The binder covered a largely helical face of the bacterial toxin HigB-1, where a cluster of basic side chains lay beside exposed nonpolar patches and a short stretch of strand. None of the binders described here was made or assayed; all structures and effects on binding were computed.

Target sequence: MIESFACKRTQRLFEGAGCSNSFRAFRRQAERKLQLLDSATTLDFLRSPPGNRLEALRGDRQGQYSIRINDQWRICFRFENGAAFDVEIVDYH

Starting antibody Fv: VH: QVQLQQSGPRLVRPSQTLSLTCAISGDLIDSLFAEWSWIRQSPSRGLEWLGRTDVSIRGDNDYAVSVKSRITVNPDTSRNQFTLQLNSVTPEDTALYYCARKNDSDPESDIWGQGTLVTVSS VL: QSALTQPASVSGSPGQSITISCTGTSSDVKGLWYLSWYQQHPDKAPKVLLYEVKHRASGVSSRFSGSKSGNTASLTISGLQAEDQADYHCSSIDTDGLTVFGGGTKLTVL

Backbone model:
């Protein structure tokens, strides 16, 4: 379950309150991945399908994970006690 | 195995409404991993995406601009099916109509119905 | 109007390599990373070959490969075989998040 967002654009997309122009080309894919993240109760749930490419992040995002939207965009989040926090769509070009 | 079975009339008169049904087996229409689409194909236009419904995420549908004023896609969770309604048809709407299951989390698993050739003619 | 342009036909001989192009308009091409290729044999529904430009669907031969450069995606079929004779369609997502198809390409194997 998603408990918090680090990005207002990501929150609005998840809540159906609008889609920023920067997300339009992958809006459906992002909405689907956010719903998948909201349904997750374990981190291992997110390893499937393998195209998620679940990854533990480093550096400025140490303590976070990401799942893939496409080759350029990912969803970053913390995952604790069966919930996702600080959820954010991030440009990983 | 997921299967999509199409049904509906094969002949529709101009100005009437084209209605087709897609029945789903092996999956649920409210699946977290699927969206449900209508696509048509004609020799002159090739493949043409018409619209989709996604029961699991939003209450609204997306439709192609070319048909947006005339199209409705209706999900029916109690019957596990979805329908296409295309209003005010003309002979240019004559085509082979497909329903399809799309899965962005597993794009290789697209499932298409068998196709329904619909002729719009007096 | 389709935002994706394909050649109407291409041909090749068995054993050769051929390339099919799919070109988008510049304003609509931000979604090309979701570009897919479909193969369609006569009287059958299209089947996905590649998704997200270059990723092969399960069971698809490594003879099929995809790439993009600028606003143009390419499907390359190496070691052409008789069963490759089919229609090929590209598909992508436009700037409004709607699905679009190219006009299709008929591949003839001579």
């Amino acid at each position: 379950m998603i408990e918090s967002f680090a990005c207002k654009r990501t929150q609005r997309l998840f809540e159906g309150a609008g889609c920023s122009n920067s997300f339009r080309a992958f809006r459906r894919q992002a909405e689907r991945k956010l719903q998948l993240l909201d349904s997750a109760t374990t981190l291992d749930f997110l390893r499937s399908p393998p195209g998620n490419r679940l990854e533990a992040l480093r550096g400025d995002r140490q303590g976070q994970y990401s799942i893939r939207i496409n080759d350029q965009w990912r969803i970053c989040f913390r995952f604790e006690n069966g919930a996702a926090f600080d959820v954010e769509i991030v440009d990983y070009h | 195995q997921v299967q999509l079975q199409q049904s509906g009339p094969r002949l529709v008169r101009p100005s009437q409404t084209l209605s087709l049904t897609c029945a789903i087996s092996g999956d649920l229409i409210d699946s977290l991993f699927a969206e449900w689409s209508w696509i048509r194909q004609s020799p002159s236009r090739g493949l043409e995406w018409l619209g989709r419904t996604d029961v699991s995420i939003r209450g609204d549908n997306d439709y192609a601009v070319s048909v947006k004023s005339r199209i409705t896609v209706n999900p029916d969770t109690s019957r596990n099916q979805f329908t296409l309604q295309l209003n005010s048809v003309t002979p240019e709407d004559t085509a082979l109509y497909y329903c399809a299951r799309k899965n962005d989390s597993d794009p290789e698993s697209d499932i298409w119905g068998q196709g329904t050739l619909v002729t719009v003619s007096s | 109007q389709s935002a994706l342009t394909q050649p109407a036909s291409v041909s090749g001989s068995p054993g050769q390599s051929i390339t099919i192009s799919c070109t988008g308009t510049s304003s609509d091409v931000k979604g090309l990373w979701y570009l897919s290729w479909y193969q369609q044999h006569p009287d059958k529904a299209p089947k996905v070959l590649l998704y997200e430009v270059k990723h092969r669907a399960s069971g698809v031969s490594s003879r099929f490969s995809g790439s993009k450069s600028g606003n143009t995606a390419s499907l390359t079929i190496s070691g052409l075989q008789a069963e490759d004779q089919a229609d090929y369609h590209c598909s992508s997502i436009d700037t409004d998040g709607l699905t679009v198809f190219g006009g299709g390409t008929k591949l003839t194997v001579l």

Binder residues carry the prefix HC (heavy chain) or LC (light chain), and unprefixed residues belong to the target. Numbering runs sequentially along each chain.

## Variant 1: HC D54M

For this binder, HC D54M was predicted to help binding. The CDR-H2 aspartate had formed a salt bridge with R32, whereas methionine packed against that residue, suggesting that the arginine's aliphatic stem offered useful nonpolar surface. HC E35 also met R32, HC R58 reached Q35 and HC D60 paired with R28, although LC Y34 lost a hydrogen bond to N70. This variant became the current lead.

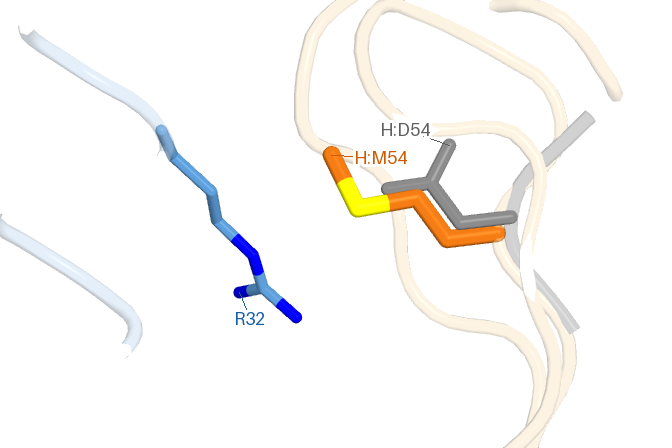
HC D54M beside R32, with the old binder laid onto the new pose, the old side chain gray, the new one orange and the target blue. Dashes in these pictures mark polar contacts in a single prediction; the discussion ignores those that don't recur across predictions.

## Variant 2: LC Y34Q

Per the model, LC Y34Q probably lowered affinity sharply. The framework tyrosine had rested against F26, Q29 and N70 and hydrogen-bonded to the I69 backbone. The glutamine variant could not be placed reliably, so a need for the aromatic ring could only be inferred from the old contacts.

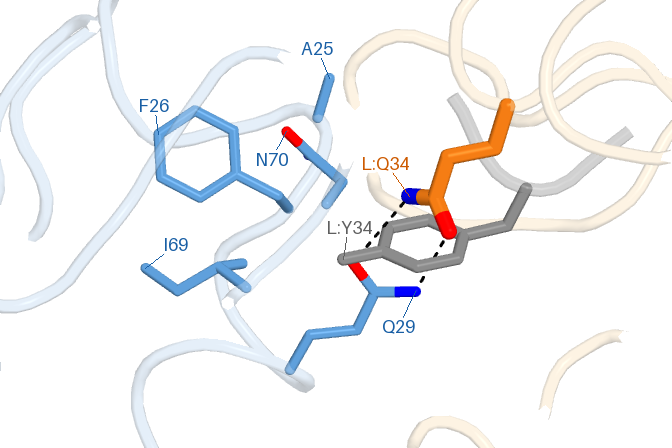
LC Y34Q with A25, F26, Q29, I69 and N70.

## Variant 3: HC R52D

Given HC R52D, the model expected greatly diminished binding. This CDR-H2 arginine lay near the like charges of R28 and R32, where an acid might have seemed complementary. No dependable pose emerged, and the old target contacts did not explain the loss.

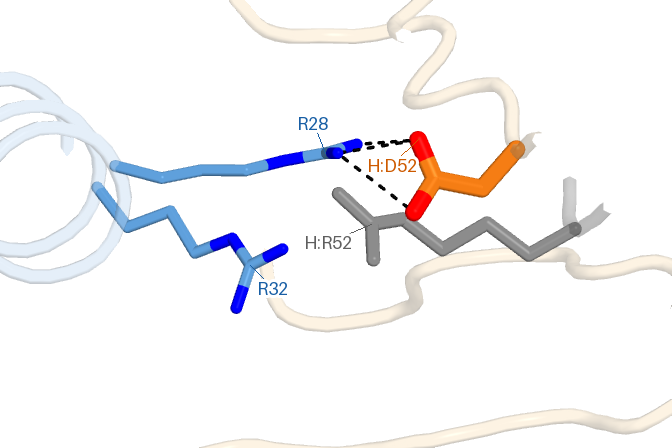
HC R52D with R28 and R32.

## Variant 4: HC R52E

Following HC R52E, predicted binding was severely reduced. Glutamate offered a longer reach toward R28 and R32 than aspartate, but the pose was again uncertain. Another acid may have been unwelcome among the binder's own, including HC E35 and HC D60, which already faced these arginines.

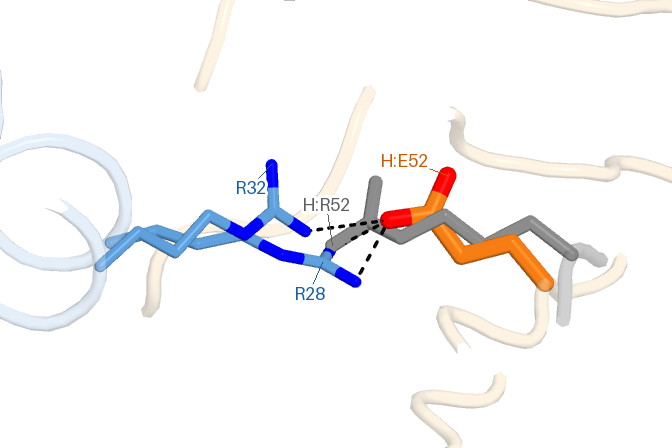
HC R52E with R28 and R32.

## Variant 5: LC E52K

Modelled binding by the LC E52K variant trailed far behind that of the current lead. The CDR-L2 glutamate had formed a salt bridge with R68 while lying near the acidic D71. Lysine presumably turned that bridge into a repulsion that D71 could not offset, though there was no reliable structure to confirm it.

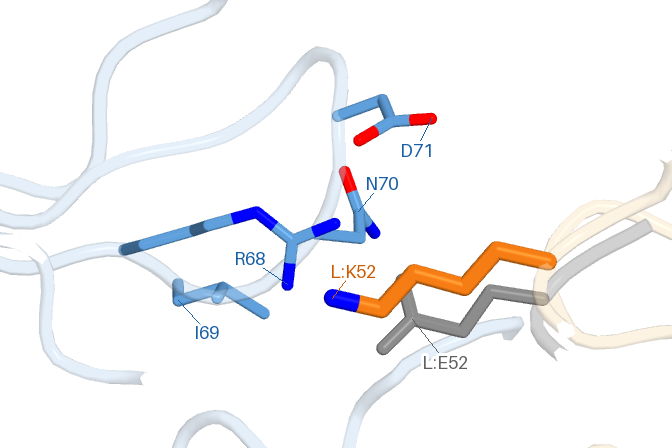
LC E52K laid onto the earlier design's pose, with R68, I69, N70 and D71.

## Variant 6: LC T95S

With the current lead as the baseline, LC T95S kept predicted affinity about level. Serine preserved the hydrogen bond from this CDR-L3 position to R24 but gave up threonine's packing there, suggesting that the methyl group mattered little. The contacts of HC R58 with Q35 and HC D60 with R28 also lapsed. The swap was not retained.

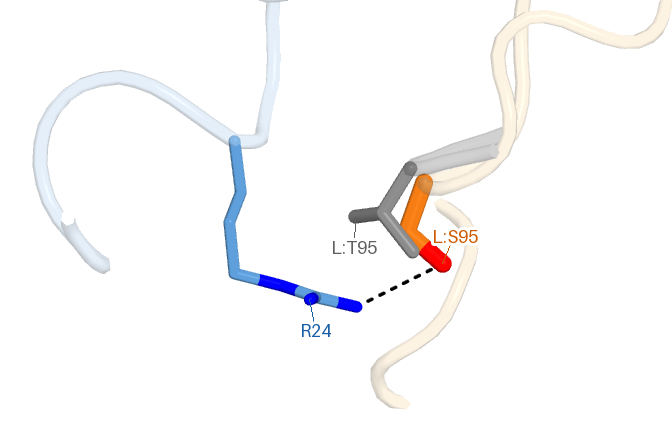
LC T95S beside R24.

## Variant 7: LC Y34F

For this binder, LC Y34F was predicted to hinder binding. Phenylalanine still lay against F26, Q29 and N70, but the hydrogen bond to the I69 backbone disappeared. LC W33 also lost contact with W73, and LC D96 its backbone hydrogen bond to R28. The tyrosine hydroxyl thus appeared to help seat the light chain.

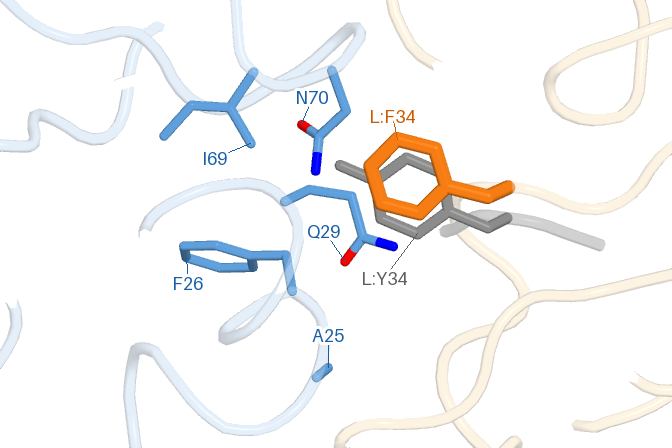
LC Y34F with A25, F26, Q29, I69 and N70.

## Variant 8: HC F33L

Per the model, HC F33L probably boosted affinity by a wide margin. In CDR-H1, phenylalanine had contacted R32, L36 and P49; leucine contacted K33 and P49. Its neighbour HC L32 gained packing against L36 and F45, while HC R58 left Q35. The smaller side chain may have let the loop settle more closely onto this nonpolar patch. The variant became the current lead, carrying HC D54M with it.

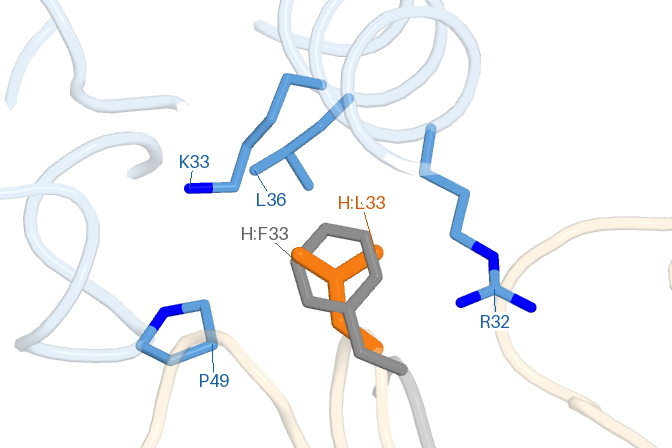
HC F33L with R32, K33, L36 and P49.

## Variant 9: LC I93V

Given LC I93V, the model expected essentially unaltered binding. Both side chains only grazed Q29 from CDR-L3, so trimming one carbon probably removed little from the interface. The lead kept its isoleucine.

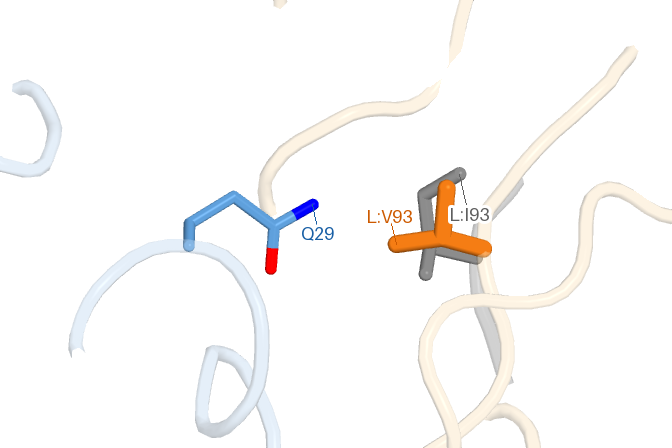
LC I93V near Q29.

## Variant 10: LC Y34Q with HC L33

Following LC Y34Q, this time in the lead containing HC L33, computed binding was greatly reduced. Glutamine kept the contact with Q29 but lost F26, N70 and the bond to the I69 backbone, consistent with a flexible amide being a poor substitute for a broad ring. Among other shifts, HC L32 left L36, and HC D104 gained a salt bridge with R32.

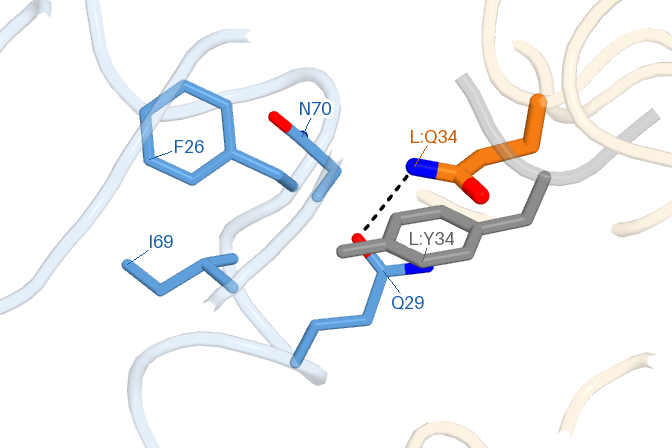
LC Y34Q with F26, Q29, I69 and N70.

## Variant 11: LC K30G

Predicted binding by the LC K30G variant resembled that of the current lead. Lysine and glycine alike made only glancing contact with A25, implying a peripheral role for this CDR-L1 side chain. A new salt bridge between LC D28 and R24 brought no evident net benefit, and the swap was not carried forward.

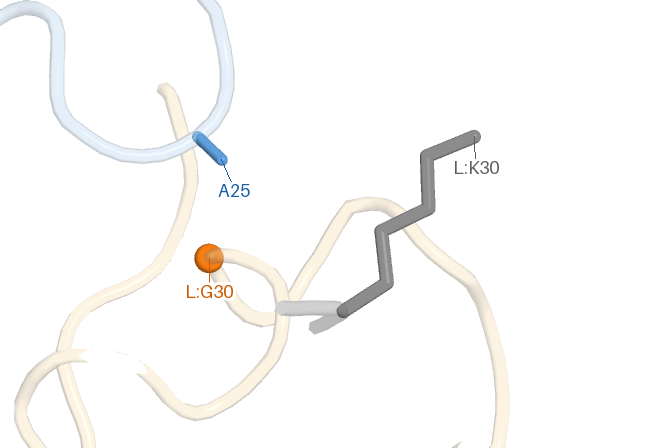
LC K30G near A25, with the old binder laid onto the new pose.

## Variant 12: HC S105Y

Relative to the current lead, HC S105Y lowered predicted affinity steeply. The CDR-H3 serine had hydrogen-bonded to K33, nestled against P49 and G51, and shared a backbone-to-backbone hydrogen bond with G51. Tyrosine instead lay against R28, Q29 and R32 and bonded to the Q29 backbone, while HC L32 and HC L33 both lost P49. The ring was probably too large for the serine's niche.

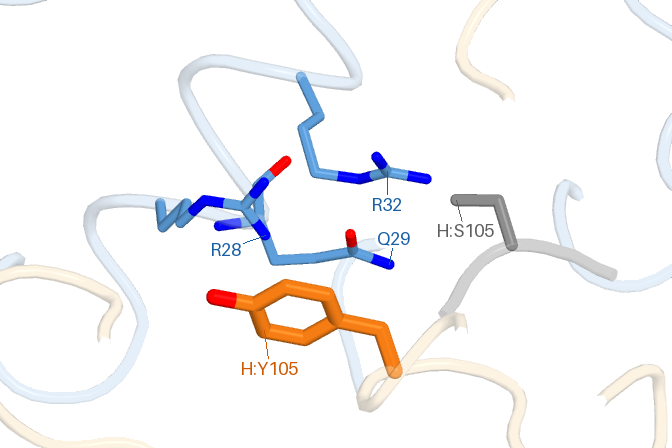
HC S105Y with R28, Q29 and R32, the old binder laid onto the new pose.

## Variant 13: LC Y34T

For this binder, LC Y34T was predicted to hinder binding severely. No trustworthy pose was obtained. Short, branched threonine was presumably unable to span F26, Q29 and N70 or reach the I69 backbone as tyrosine had.

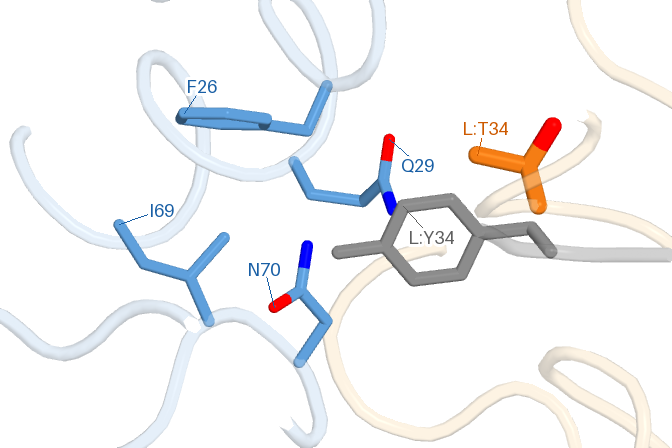
LC Y34T with F26, Q29, I69 and N70.

## Variant 14: HC D60S

Per the model, HC D60S probably lowered affinity substantially. The CDR-H2 aspartate had formed salt bridges with both R28 and R32, whereas serine scarcely reached R28. LC D96 also lost its backbone hydrogen bond to R28. Removing negative charge may have left these arginines and the nearby HC R52 poorly compensated.

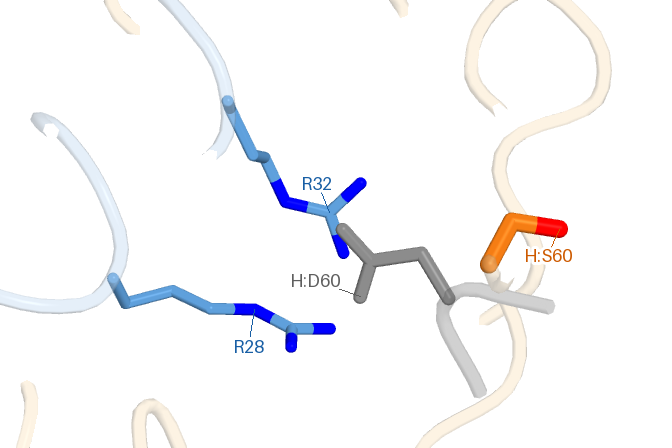
HC D60S with R28 and R32.

## Variant 15: HC I57Y

Given HC I57Y, the model expected much diminished binding. Both residues packed against Q35 from CDR-H2, so the local contact did not explain the result. Elsewhere, HC L32 lost P49, HC L33 lost K33, and R32 exchanged its salt bridge with HC D60 for one with HC D104. The added bulk may have displaced the neighbouring loops.

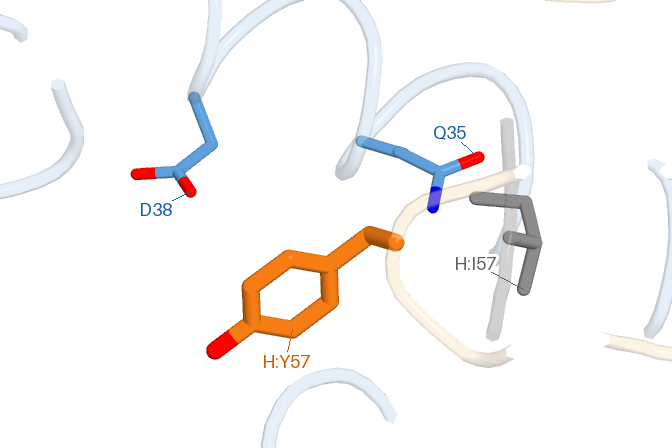
HC I57Y with Q35 and D38, the old binder laid onto the new pose.

## Variant 16: HC R52W

Following HC R52W, predicted binding was about unaltered. Tryptophan removed the like charge near R28 and R32 and packed against R32, and contacts with L36, Q29 and P50 appeared elsewhere. However, HC D60 lost both salt bridges and LC D96 its backbone bond to R28. Gains and losses plausibly cancelled, and the lead kept its arginine.

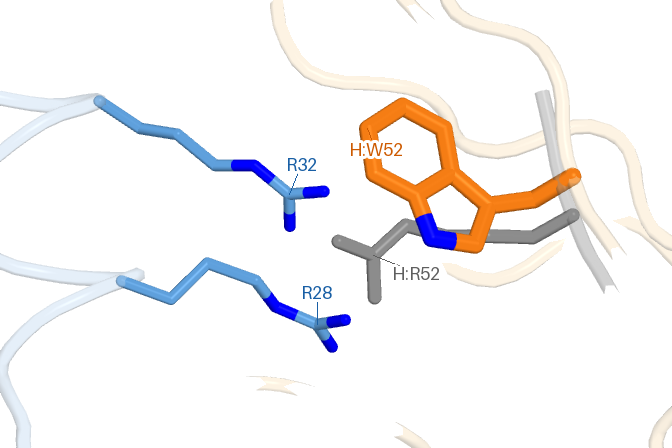
HC R52W with R28 and R32.

## Variant 17: LC T99W

Modelled binding by the LC T99W variant surpassed that of the current lead. Neither residue at this CDR-L3 position made steady contact with the target, but HC L32 gained packing against S48, and HC D106 against P50. The effect was presumably indirect, perhaps through support of the heavy-chain loops. The swap was retained.

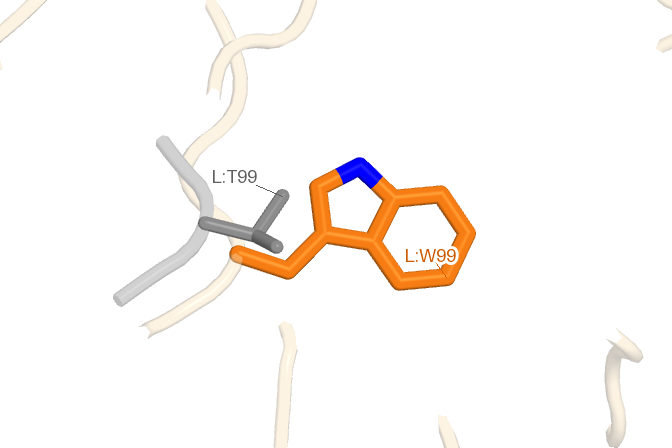
LC T99W, with no target residue close enough to be drawn.

## The final design

The best design combined HC D54M, HC F33L and LC T99W. It was predicted to bind far better than the starting Fv, and its interface was modelled with confidence.

Final sequence: VH: QVQLQQSGPRLVRPSQTLSLTCAISGDLIDSLLAEWSWIRQSPSRGLEWLGRTMVSIRGDNDYAVSVKSRITVNPDTSRNQFTLQLNSVTPEDTALYYCARKNDSDPESDIWGQGTLVTVSS VL: QSALTQPASVSGSPGQSITISCTGTSSDVKGLWYLSWYQQHPDKAPKVLLYEVKHRASGVSSRFSGSKSGNTASLTISGLQAEDQADYHCSSIDTDGLWVFGGGTKLTVL

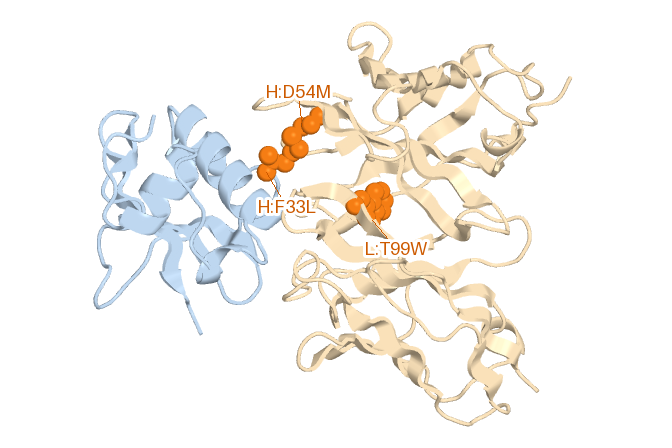
The final complex, with the target pale blue, the binder pale orange and the side chains that differ from the start as orange spheres.

## What the predictions favored

On the light chain, the predictions favored tyrosine at LC 34, with its ring against F26 and Q29 and a hydrogen bond to the I69 backbone. Phenylalanine fared worse, and glutamine and threonine far worse. Glutamate was strongly preferred to lysine at LC 52, opposite R68. Tryptophan was favored at LC 99 without steady target contact, while LC 30, LC 93 and LC 95 tolerated smaller residues.

On the heavy chain, the models favored moderately sized nonpolar side chains: leucines at HC 32 and HC 33 over the patch containing L36, F45 and P49, methionine at HC 54 against R32, and isoleucine at HC 57 against Q35. Small, polar serine suited HC 105 beside K33 and G51. The aromatic residues examined at HC 33, HC 57 and HC 105 were best avoided.

Around R28 and R32, charge alone was a poor guide. Aspartate was much preferred to serine at HC 60, although its salt bridges were not among the final interface contacts. Yet methionine outperformed aspartate at HC 54, and at HC 52 the predictions accepted arginine or tryptophan while strongly disfavoring both acids.